The starting design was a nanobody that lay against a largely helical face of its target, a DUF4404 family protein from Burkholderiaceae. Every structure and binding outcome described here was computed, and none was measured. Numbering runs sequentially along each chain.

Target sequence: MNETPRPGSAPQNIDLDEVGRLVDALEDDLARARSDSSRIDALRAEVEQLRAALGAESPEDGDVHRGLSGLRDAMHKLGDELISDAFEGSRYIAQIGRILGL

Starting nanobody: QVQLVESGGGLVQPGGSLRLSCAASGFTDNIYLMGWFRQDPGKEREFVAALGVRFGTAAYADSVKGRFTISRDNAKNTLYLQMNNPKPEDTAVYYCARGARDSSSSYWRLKYYWGQGTQVTVSS

The predicted pose of the binder on its target:
């Protein structure tokens, strides 16, 4: 009730269904990661934080945008760590860039 | 019929501890998030802690970090909030919540279920 008169203007046109599918796919891939590391754990945390932002009762585009950006940054930090036959981090980075309009 | 039942609230002294429980039953949808929120009379509900279901990632409000711990027992279908070193400003009604996939929605959404709340009072 006593809120600022100017809530954050998040980027428009984020496709929340595509974000949901991205999070579902990435959760499945990260559950199959063969090693535990601080970078993999950080990425898992980013995925679950993004799901929380996506699933809020009134998702704010700004929160979803920040979650996607943080996820992309965490994926860049993984470097070669997730290089396996089953995981393609570059595809996720590109998908996130498209969702964000980059 | 889904149910969330909080218990374990009551009066606690500063520096003591209290453990809240939230027993769940009747859920058939996939659960993605579990959490604790609190509310003072006349104020908006405030986030306290959340637990991601898939990887167990915990998140906390800054005001409770280092003092409160969220955890779960899958066998008992129960969510916990361990409140250590409570302060008078932690006095509130505490609610547990679950975010389930809303299969009736035309697009991706969570449907939130809430308990009735349990009162925690931290004496001065």
């Amino acid at each position: 009730m006593n809120e600022t008169p100017r809530p954050g203007s998040a980027p428009q046109n984020i496709d929340l269904d595509e974000v949901g599918r991205l999070v579902d796919a990435l959760e499945d891939d990260l559950a199959r990661a063969r090693s535990d590391s601080s970078r993999i754990d950080a990425l898992r945390a980013e995925v679950e934080q993004l799901r929380a932002a996506l699933g809020a009762e009134s998702p704010e585009d700004g929160d979803v945008h920040r979650g996607l950006s943080g996820l992309r940054d965490a994926m860049h930090k993984l470097g070669d760590e997730l290089i396996s036959d089953a995981f393609e981090g570059s595809r996720y980075i590109a998908q996130i860039g498209r969702i964000l309009g980059l | 019929q889904v149910q969330l039942v909080e218990s374990g609230g009551g009066l606690v002294q500063p520096g003591g501890s209290l453990r809240l429980s939230c027993a769940a039953s009747g859920f058939t949808d996939n659960i993605y998030l579990m959490g604790w929120f609190r509310q003072d009379p006349g104020k908006e509900r405030e986030f306290v802690a959340a637990l991601g279901v898939r990887f167990g990632t915990a998140a906390y409000a800054d005001s409770v970090k280092g003092r409160f711990t969220i955890s779960r027992d899958n066998a008992k279908n129960t969510l916990y909030l361990q409140m250590n070193n409570p302060k008078p400003e932690d006095t509130a009604v505490y609610y547990c919540a679950r975010g389930a996939r809303d299969s009736s929605s035309s697009y991706w959404r969570l449907k939130y279920y809430w308990g009735q709340g349990t009162q925690v009072t931290v004496s001065s």

In CDR2, Phe55 rested among target Glu27, Leu30, Ala31, Arg44 and Glu48. Binder Arg54, Phe55 and Thr57 made backbone hydrogen bonds to that glutamate, and Arg54 also formed a salt bridge with target Asp28. In CDR1, Tyr32 and Leu33 met target Arg51 and Ala52, respectively. CDR3 reached target Asp17 through Trp108, and covered the helix end around target Gly55 with Leu110 and Tyr112. Each mutant was compared with its parent, the best design up to that point.

Leucine in place of Tyr112 gave a far poorer predicted binder. The tyrosine had lain along target Gly55, Ala56 and Glu57 and hydrogen-bonded to the Gly55 backbone. The mutant could not be docked reliably, perhaps because leucine offers neither a flat ring nor a side-chain donor.

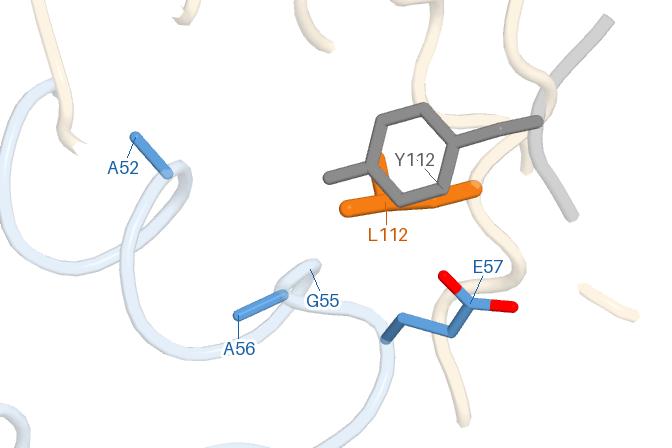
Leucine (orange) in place of binder Tyr112 (gray), with target Ala52, Gly55, Ala56 and Glu57 in blue. Dashes in these pictures mark polar contacts in a single prediction; the description keeps to bonds found in a majority of the models.

With serine in place of Leu110, the nanobody was a poorer predicted binder. Leucine had covered target Gly55, where the lack of a side chain leaves backbone accessible. A small polar residue probably covered it less well, although the new pose was uncertain.

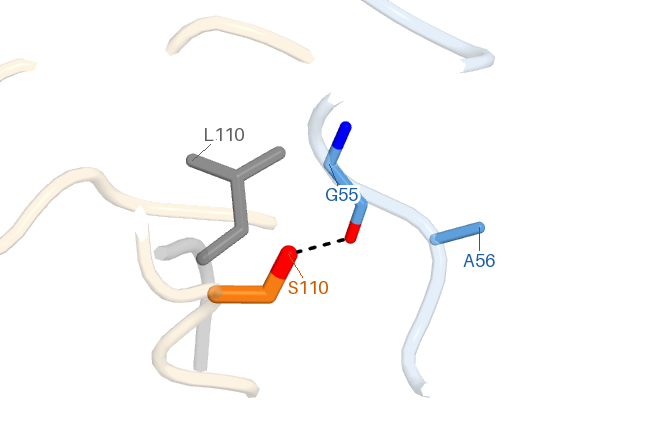
Serine in place of binder Leu110, beside target Gly55 and Ala56.

Arginine in place of Leu33 made a much poorer predicted binder, with no dependable pose. The leucine had sat against target Ala52, whose methyl group would seem a poor partner for a long, charged side chain.

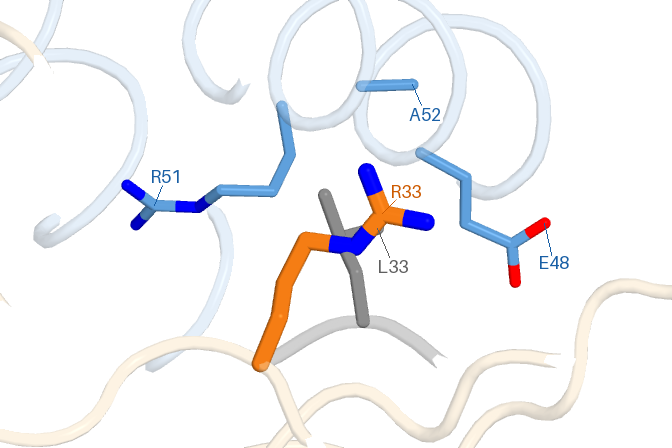
Arginine in place of binder Leu33, with target Glu48, Arg51 and Ala52.

The mutant with asparagine in place of Leu110 was a far poorer predicted binder, and its position on the target was unresolved. Together with the serine result, this suggested that the surface at target Gly55 preferred a nonpolar partner.

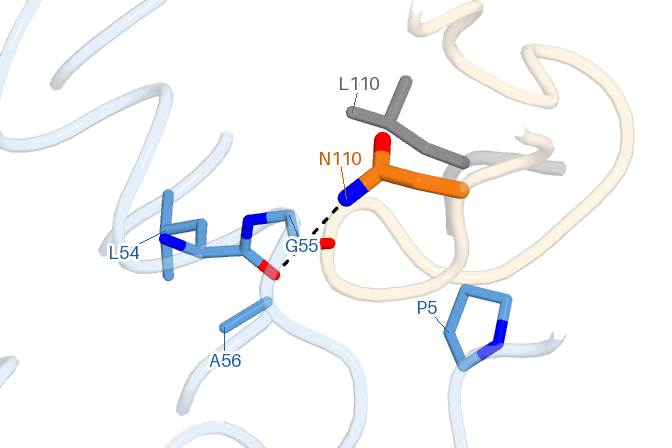
Asparagine in place of binder Leu110, near target Leu54, Gly55 and Ala56.

One mutant combined lysine in place of Arg54, valine in place of Ala100, aspartate in place of Ser103 and tryptophan in place of Tyr112. It was a far better predicted binder and became the parent, carrying all four mutations forward. Lys54 lost the salt bridge to target Asp28 but kept its contacts with Glu27 and Glu48, while Val100 and Asp103 had no persistent target contact. Trp112 retained the hydrogen bond to the target Gly55 backbone and lay against Gly55 and Glu57.

Elsewhere in CDR3, Arg101 gained a salt bridge to target Asp24, while approaching the like charge of Arg51. Binder Trp108 gained contact with target Leu16, leaving Gly20 and Arg51 and losing its backbone hydrogen bond to Asp17. The loop appeared to have resettled, but this mutant alone could not assign the gain to any one mutation.

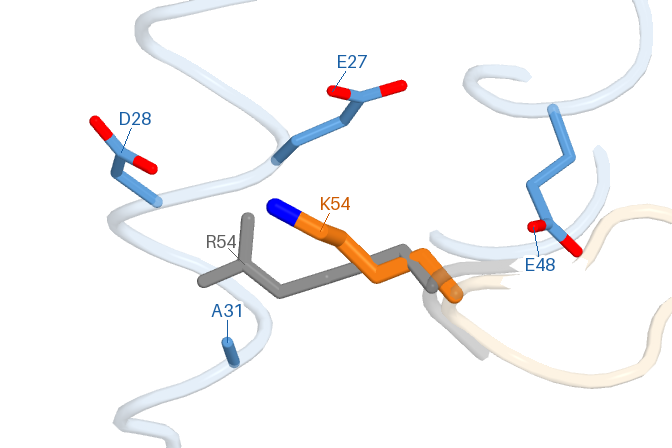
Lysine in place of binder Arg54, with target Glu27, Asp28, Ala31 and Glu48.

Restoring tyrosine in place of Trp112 produced a much poorer predicted binder than the new parent. The tyrosine only grazed target Ala52, Gly55 and Glu57. Binder Arg101 lost its salt bridge, and Trp108 shifted from target Leu16 back to Arg51. Tryptophan therefore mattered in this background, possibly because its larger ring steadied the whole of CDR3.

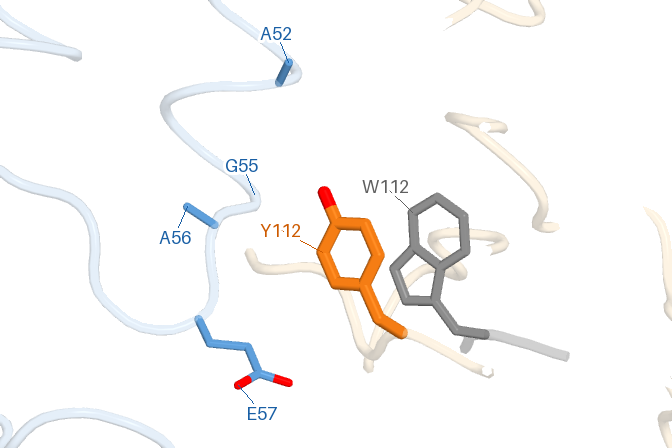
Tyrosine in place of binder Trp112, near target Ala52, Gly55, Ala56 and Glu57.

Serine in place of Asp29, arginine in place of Lys54, alanine in place of Gly99 and tyrosine in place of Trp112 together yielded a far poorer predicted binder that could not be placed reliably. Binder Asp29 and Gly99 had made no lasting target contact. The loss of Trp112, already costly alone, may have been sufficient.

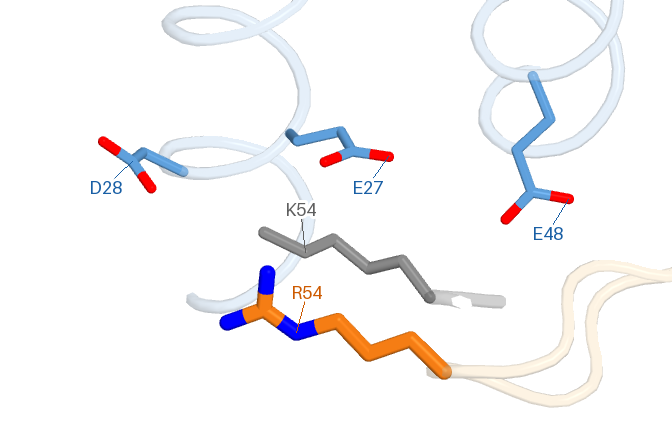
Arginine in place of binder Lys54, beside target Glu27, Asp28 and Glu48.

A mutant bearing glutamine in place of Tyr32, histidine in place of both Lys54 and Phe55, and asparagine in place of Thr57 was a much poorer predicted binder. Its pose was uncertain. The mutations altered both the ring against target Arg51 and the CDR2 side chains around Glu27 and Glu48, so their effects could not be separated.

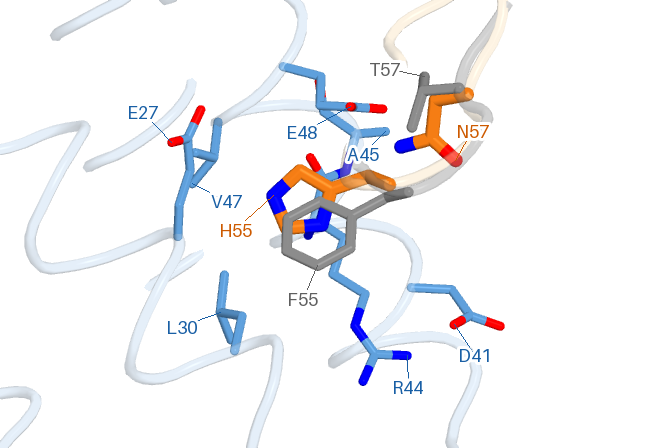
Histidine in place of binder Phe55 and asparagine in place of Thr57, laid onto the parent's pose near target Glu27, Arg44 and Glu48.

Isoleucine in place of Phe55 resulted in a far poorer predicted binder with no settled pose. The phenyl ring had fitted between target Leu30, Ala31 and the long side chains of Glu27, Arg44 and Glu48. Hydrophobicity alone seemed insufficient there, as a shorter, branched side chain would fill that space differently.

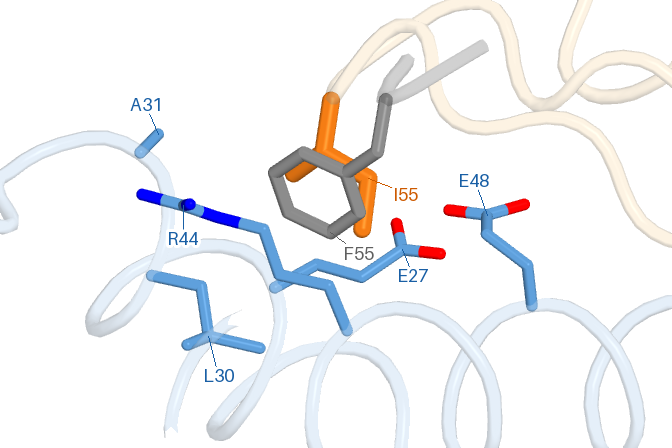
Isoleucine in place of binder Phe55, among target Glu27, Leu30, Ala31, Arg44 and Glu48.

With threonine in place of Leu33, arginine in place of Gly52, aspartate in place of Trp108 and leucine in place of Trp112, the design became a much poorer predicted binder. No trustworthy complex emerged. Trp108 had contacted target Leu16, Leu54 and Pro59 and hydrogen-bonded to Asp17. Among several possible causes, aspartate would give up that packing and bring like charges together.

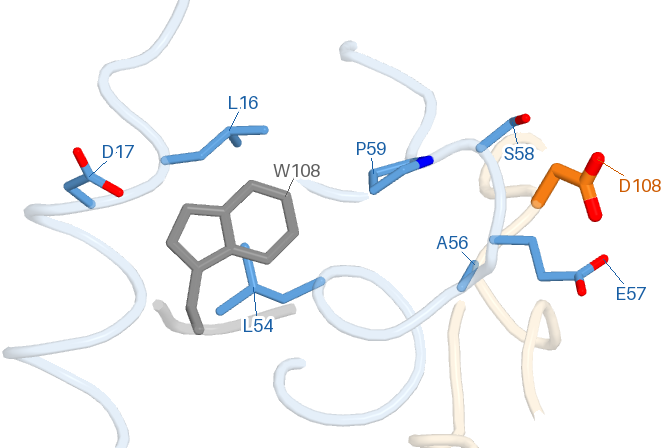
Aspartate in place of binder Trp108, laid onto the parent's pose near target Leu16, Asp17, Leu54 and Pro59.

Valine in place of Gly56 left a far poorer predicted binder, whose docking was unresolved. This CDR2 glycine had hydrogen-bonded through its backbone to target Glu48. Glycine allows backbone angles that valine disfavors, so the mutation may have distorted the turn.

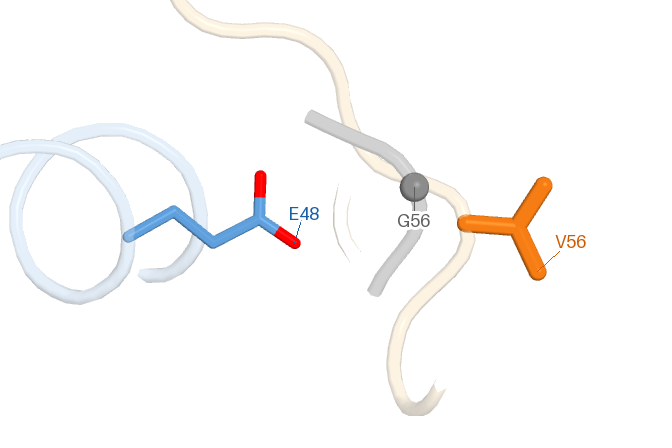
Valine in place of binder Gly56, beside target Glu48.

Proline in place of Thr57 also gave a much poorer predicted binder without a reliable pose. Threonine had touched target Ala45 and bonded to Glu48 through both backbone and side chain. Proline has neither an amide hydrogen nor a hydroxyl, which plausibly explained the loss.

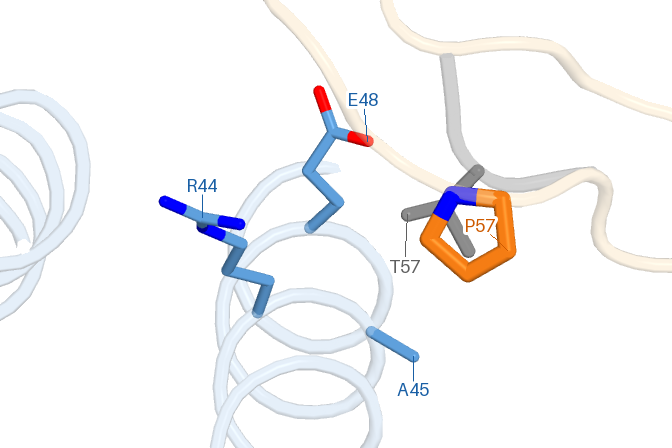
Proline in place of binder Thr57, laid onto the parent's pose near target Arg44, Ala45 and Glu48.

Combining isoleucine in place of Val53, tyrosine in place of Phe55, aspartate in place of Gly56 and glycine in place of Trp112 made a far poorer predicted binder. It could not be positioned with confidence. Removing the indole from target Gly55 and setting an acid beside target Glu48 were both likely liabilities.

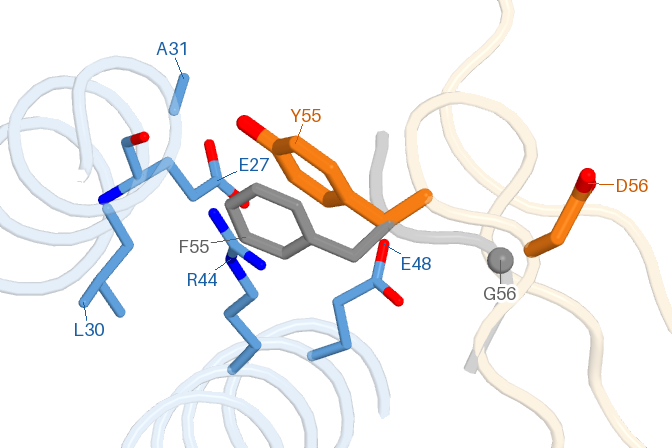
Tyrosine in place of binder Phe55 and aspartate in place of Gly56, laid onto the parent's pose near target Leu30, Arg44 and Glu48.

Arginine in place of both Leu33 and Gly52, with isoleucine in place of Phe55 and asparagine in place of Trp112, produced a much poorer predicted binder of uncertain pose. The mutations at binder positions 33 and 55 had each been damaging alone, and here contact residues in all three loops changed at once.

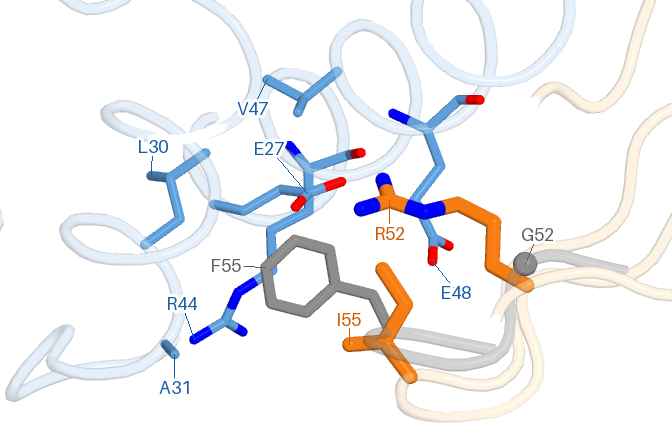
Isoleucine in place of binder Phe55 and arginine in place of Gly52, laid onto the parent's pose near target Glu27, Arg44 and Glu48.

The mutant carrying serine in place of Tyr32, tryptophan in place of Leu33, tyrosine in place of Arg101 and isoleucine in place of Leu110 was a far poorer predicted binder. It lacked a credible pose. Tyrosine could not keep the salt bridge to target Asp24, though altered CDR1 packing against target Arg51 and Ala52 may have mattered as much.

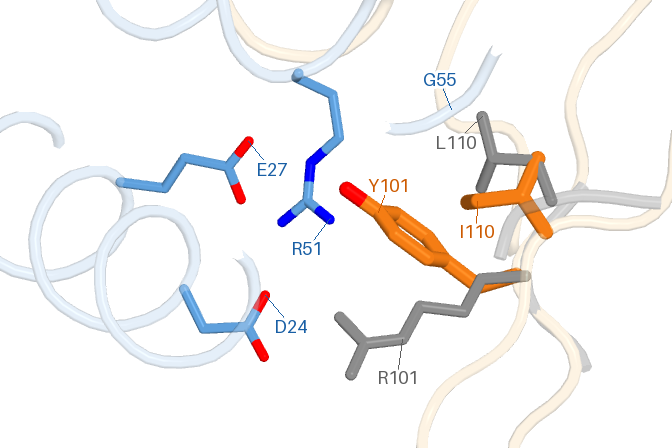
Isoleucine in place of binder Leu110 and tyrosine in place of Arg101, laid onto the parent's pose near target Asp24, Arg51 and Gly55.

Isoleucine in place of Lys54 turned the parent into a much poorer predicted binder that did not dock consistently. Lysine had lain against target Glu27, near Asp28 and Glu48. This acidic patch probably favored a flexible, positive side chain even without a salt bridge.

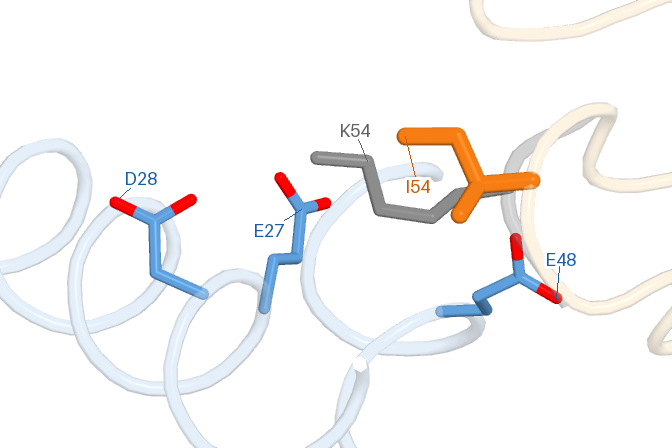
Isoleucine in place of binder Lys54, laid onto the parent's pose near target Glu27, Asp28 and Glu48.

Together, alanine in place of Gly52, isoleucine in place of Val53, proline in place of Trp108 and serine in place of Leu110 gave a far poorer predicted binder, with no clear pose. Binder Gly52 and Val53 had only brushed target Glu48. Lost CDR3 packing around target Leu54 and Gly55 was a plausible cause, but was not isolated.

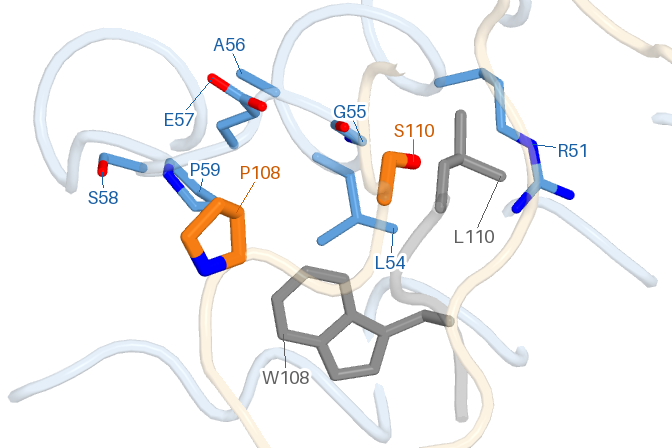
Proline in place of binder Trp108 and serine in place of Leu110, laid onto the parent's pose near target Leu54, Gly55 and Pro59.

With phenylalanine in place of Tyr32, arginine in place of Leu33, leucine in place of Phe55 and aspartate in place of Gly56, the nanobody was a much poorer predicted binder. Phe32 barely reached target Arg51, although Leu55 kept most of the former ring's neighbors. Binder Arg33 and Lys54 gained salt bridges to target Glu48 and Asp28, respectively, but the hydrogen bonds from binder positions 54 to 57 to Glu48 all disappeared. The new charge pairs apparently could not replace that network.

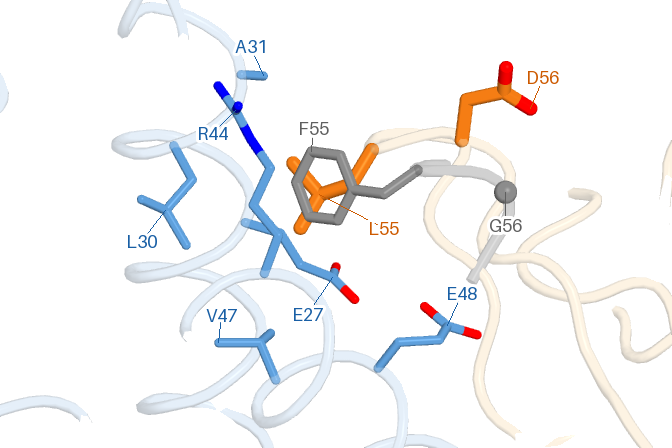
Leucine in place of binder Phe55 and aspartate in place of Gly56, with target Glu27, Leu30, Arg44 and Glu48.

Serine in place of Tyr107 made a better predicted binder, and the mutation was kept. Neither residue at this CDR3 position made sustained contact with the target, so the contacts did not explain the gain.

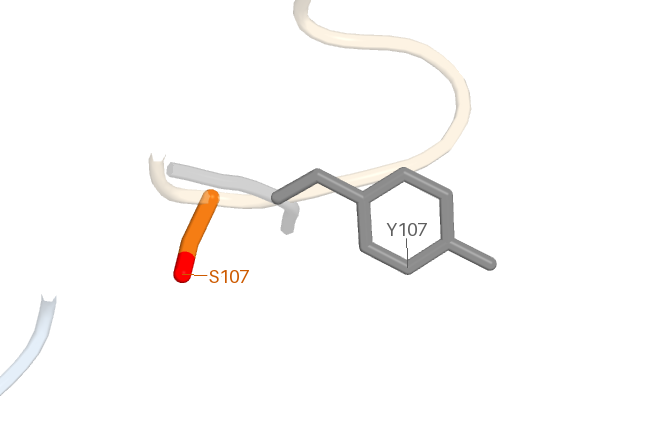
Serine in place of binder Tyr107, with no target residue close enough to be drawn.

That mutant was the best design overall and a far better predicted binder than the start, with a moderately confident modelled interface. It differed from the start by Lys54, Val100, Asp103, Ser107 and Trp112.

Final nanobody: QVQLVESGGGLVQPGGSLRLSCAASGFTDNIYLMGWFRQDPGKEREFVAALGVKFGTAAYADSVKGRFTISRDNAKNTLYLQMNNPKPEDTAVYYCARGVRDDSSSSWRLKWYWGQGTQVTVSS

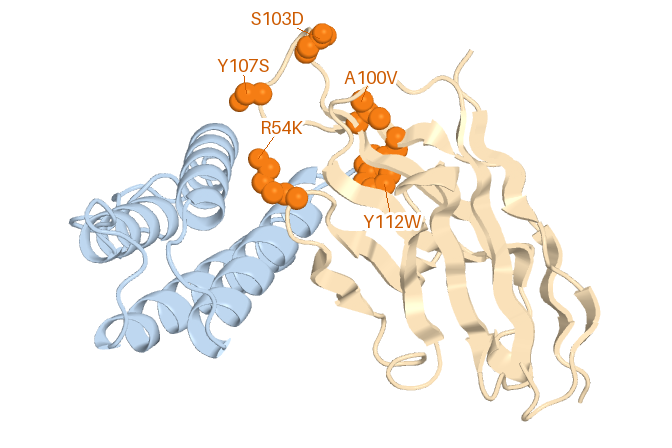
The final complex, with the target pale blue, the binder pale orange and side chains that differ from the start as orange spheres.

Overall, the predictions favored a CDR2 that surrounded target Glu48 with hydrogen bonds, using a positive side chain at binder position 54, phenylalanine at 55, glycine at 56 and threonine at 57. In CDR3 they favored tryptophan at 112 and leucine at 110, covering the target from Gly55 to Glu57, and serine over tyrosine at 107. The best model also set binder Trp108 against target Leu16 and Leu54, Arg101 against Asp24, Tyr32 against Arg51, Leu33 against Ala52 and framework Trp114 against Glu57, although of these only Leu33 was mutated alone. The predictions argued against branched aliphatic residues at binder positions 54 to 56, proline at 57, arginine at 33, polar residues at 110 and smaller side chains at 112, and against trading the hydrogen bonds around target Glu48 for additional salt bridges.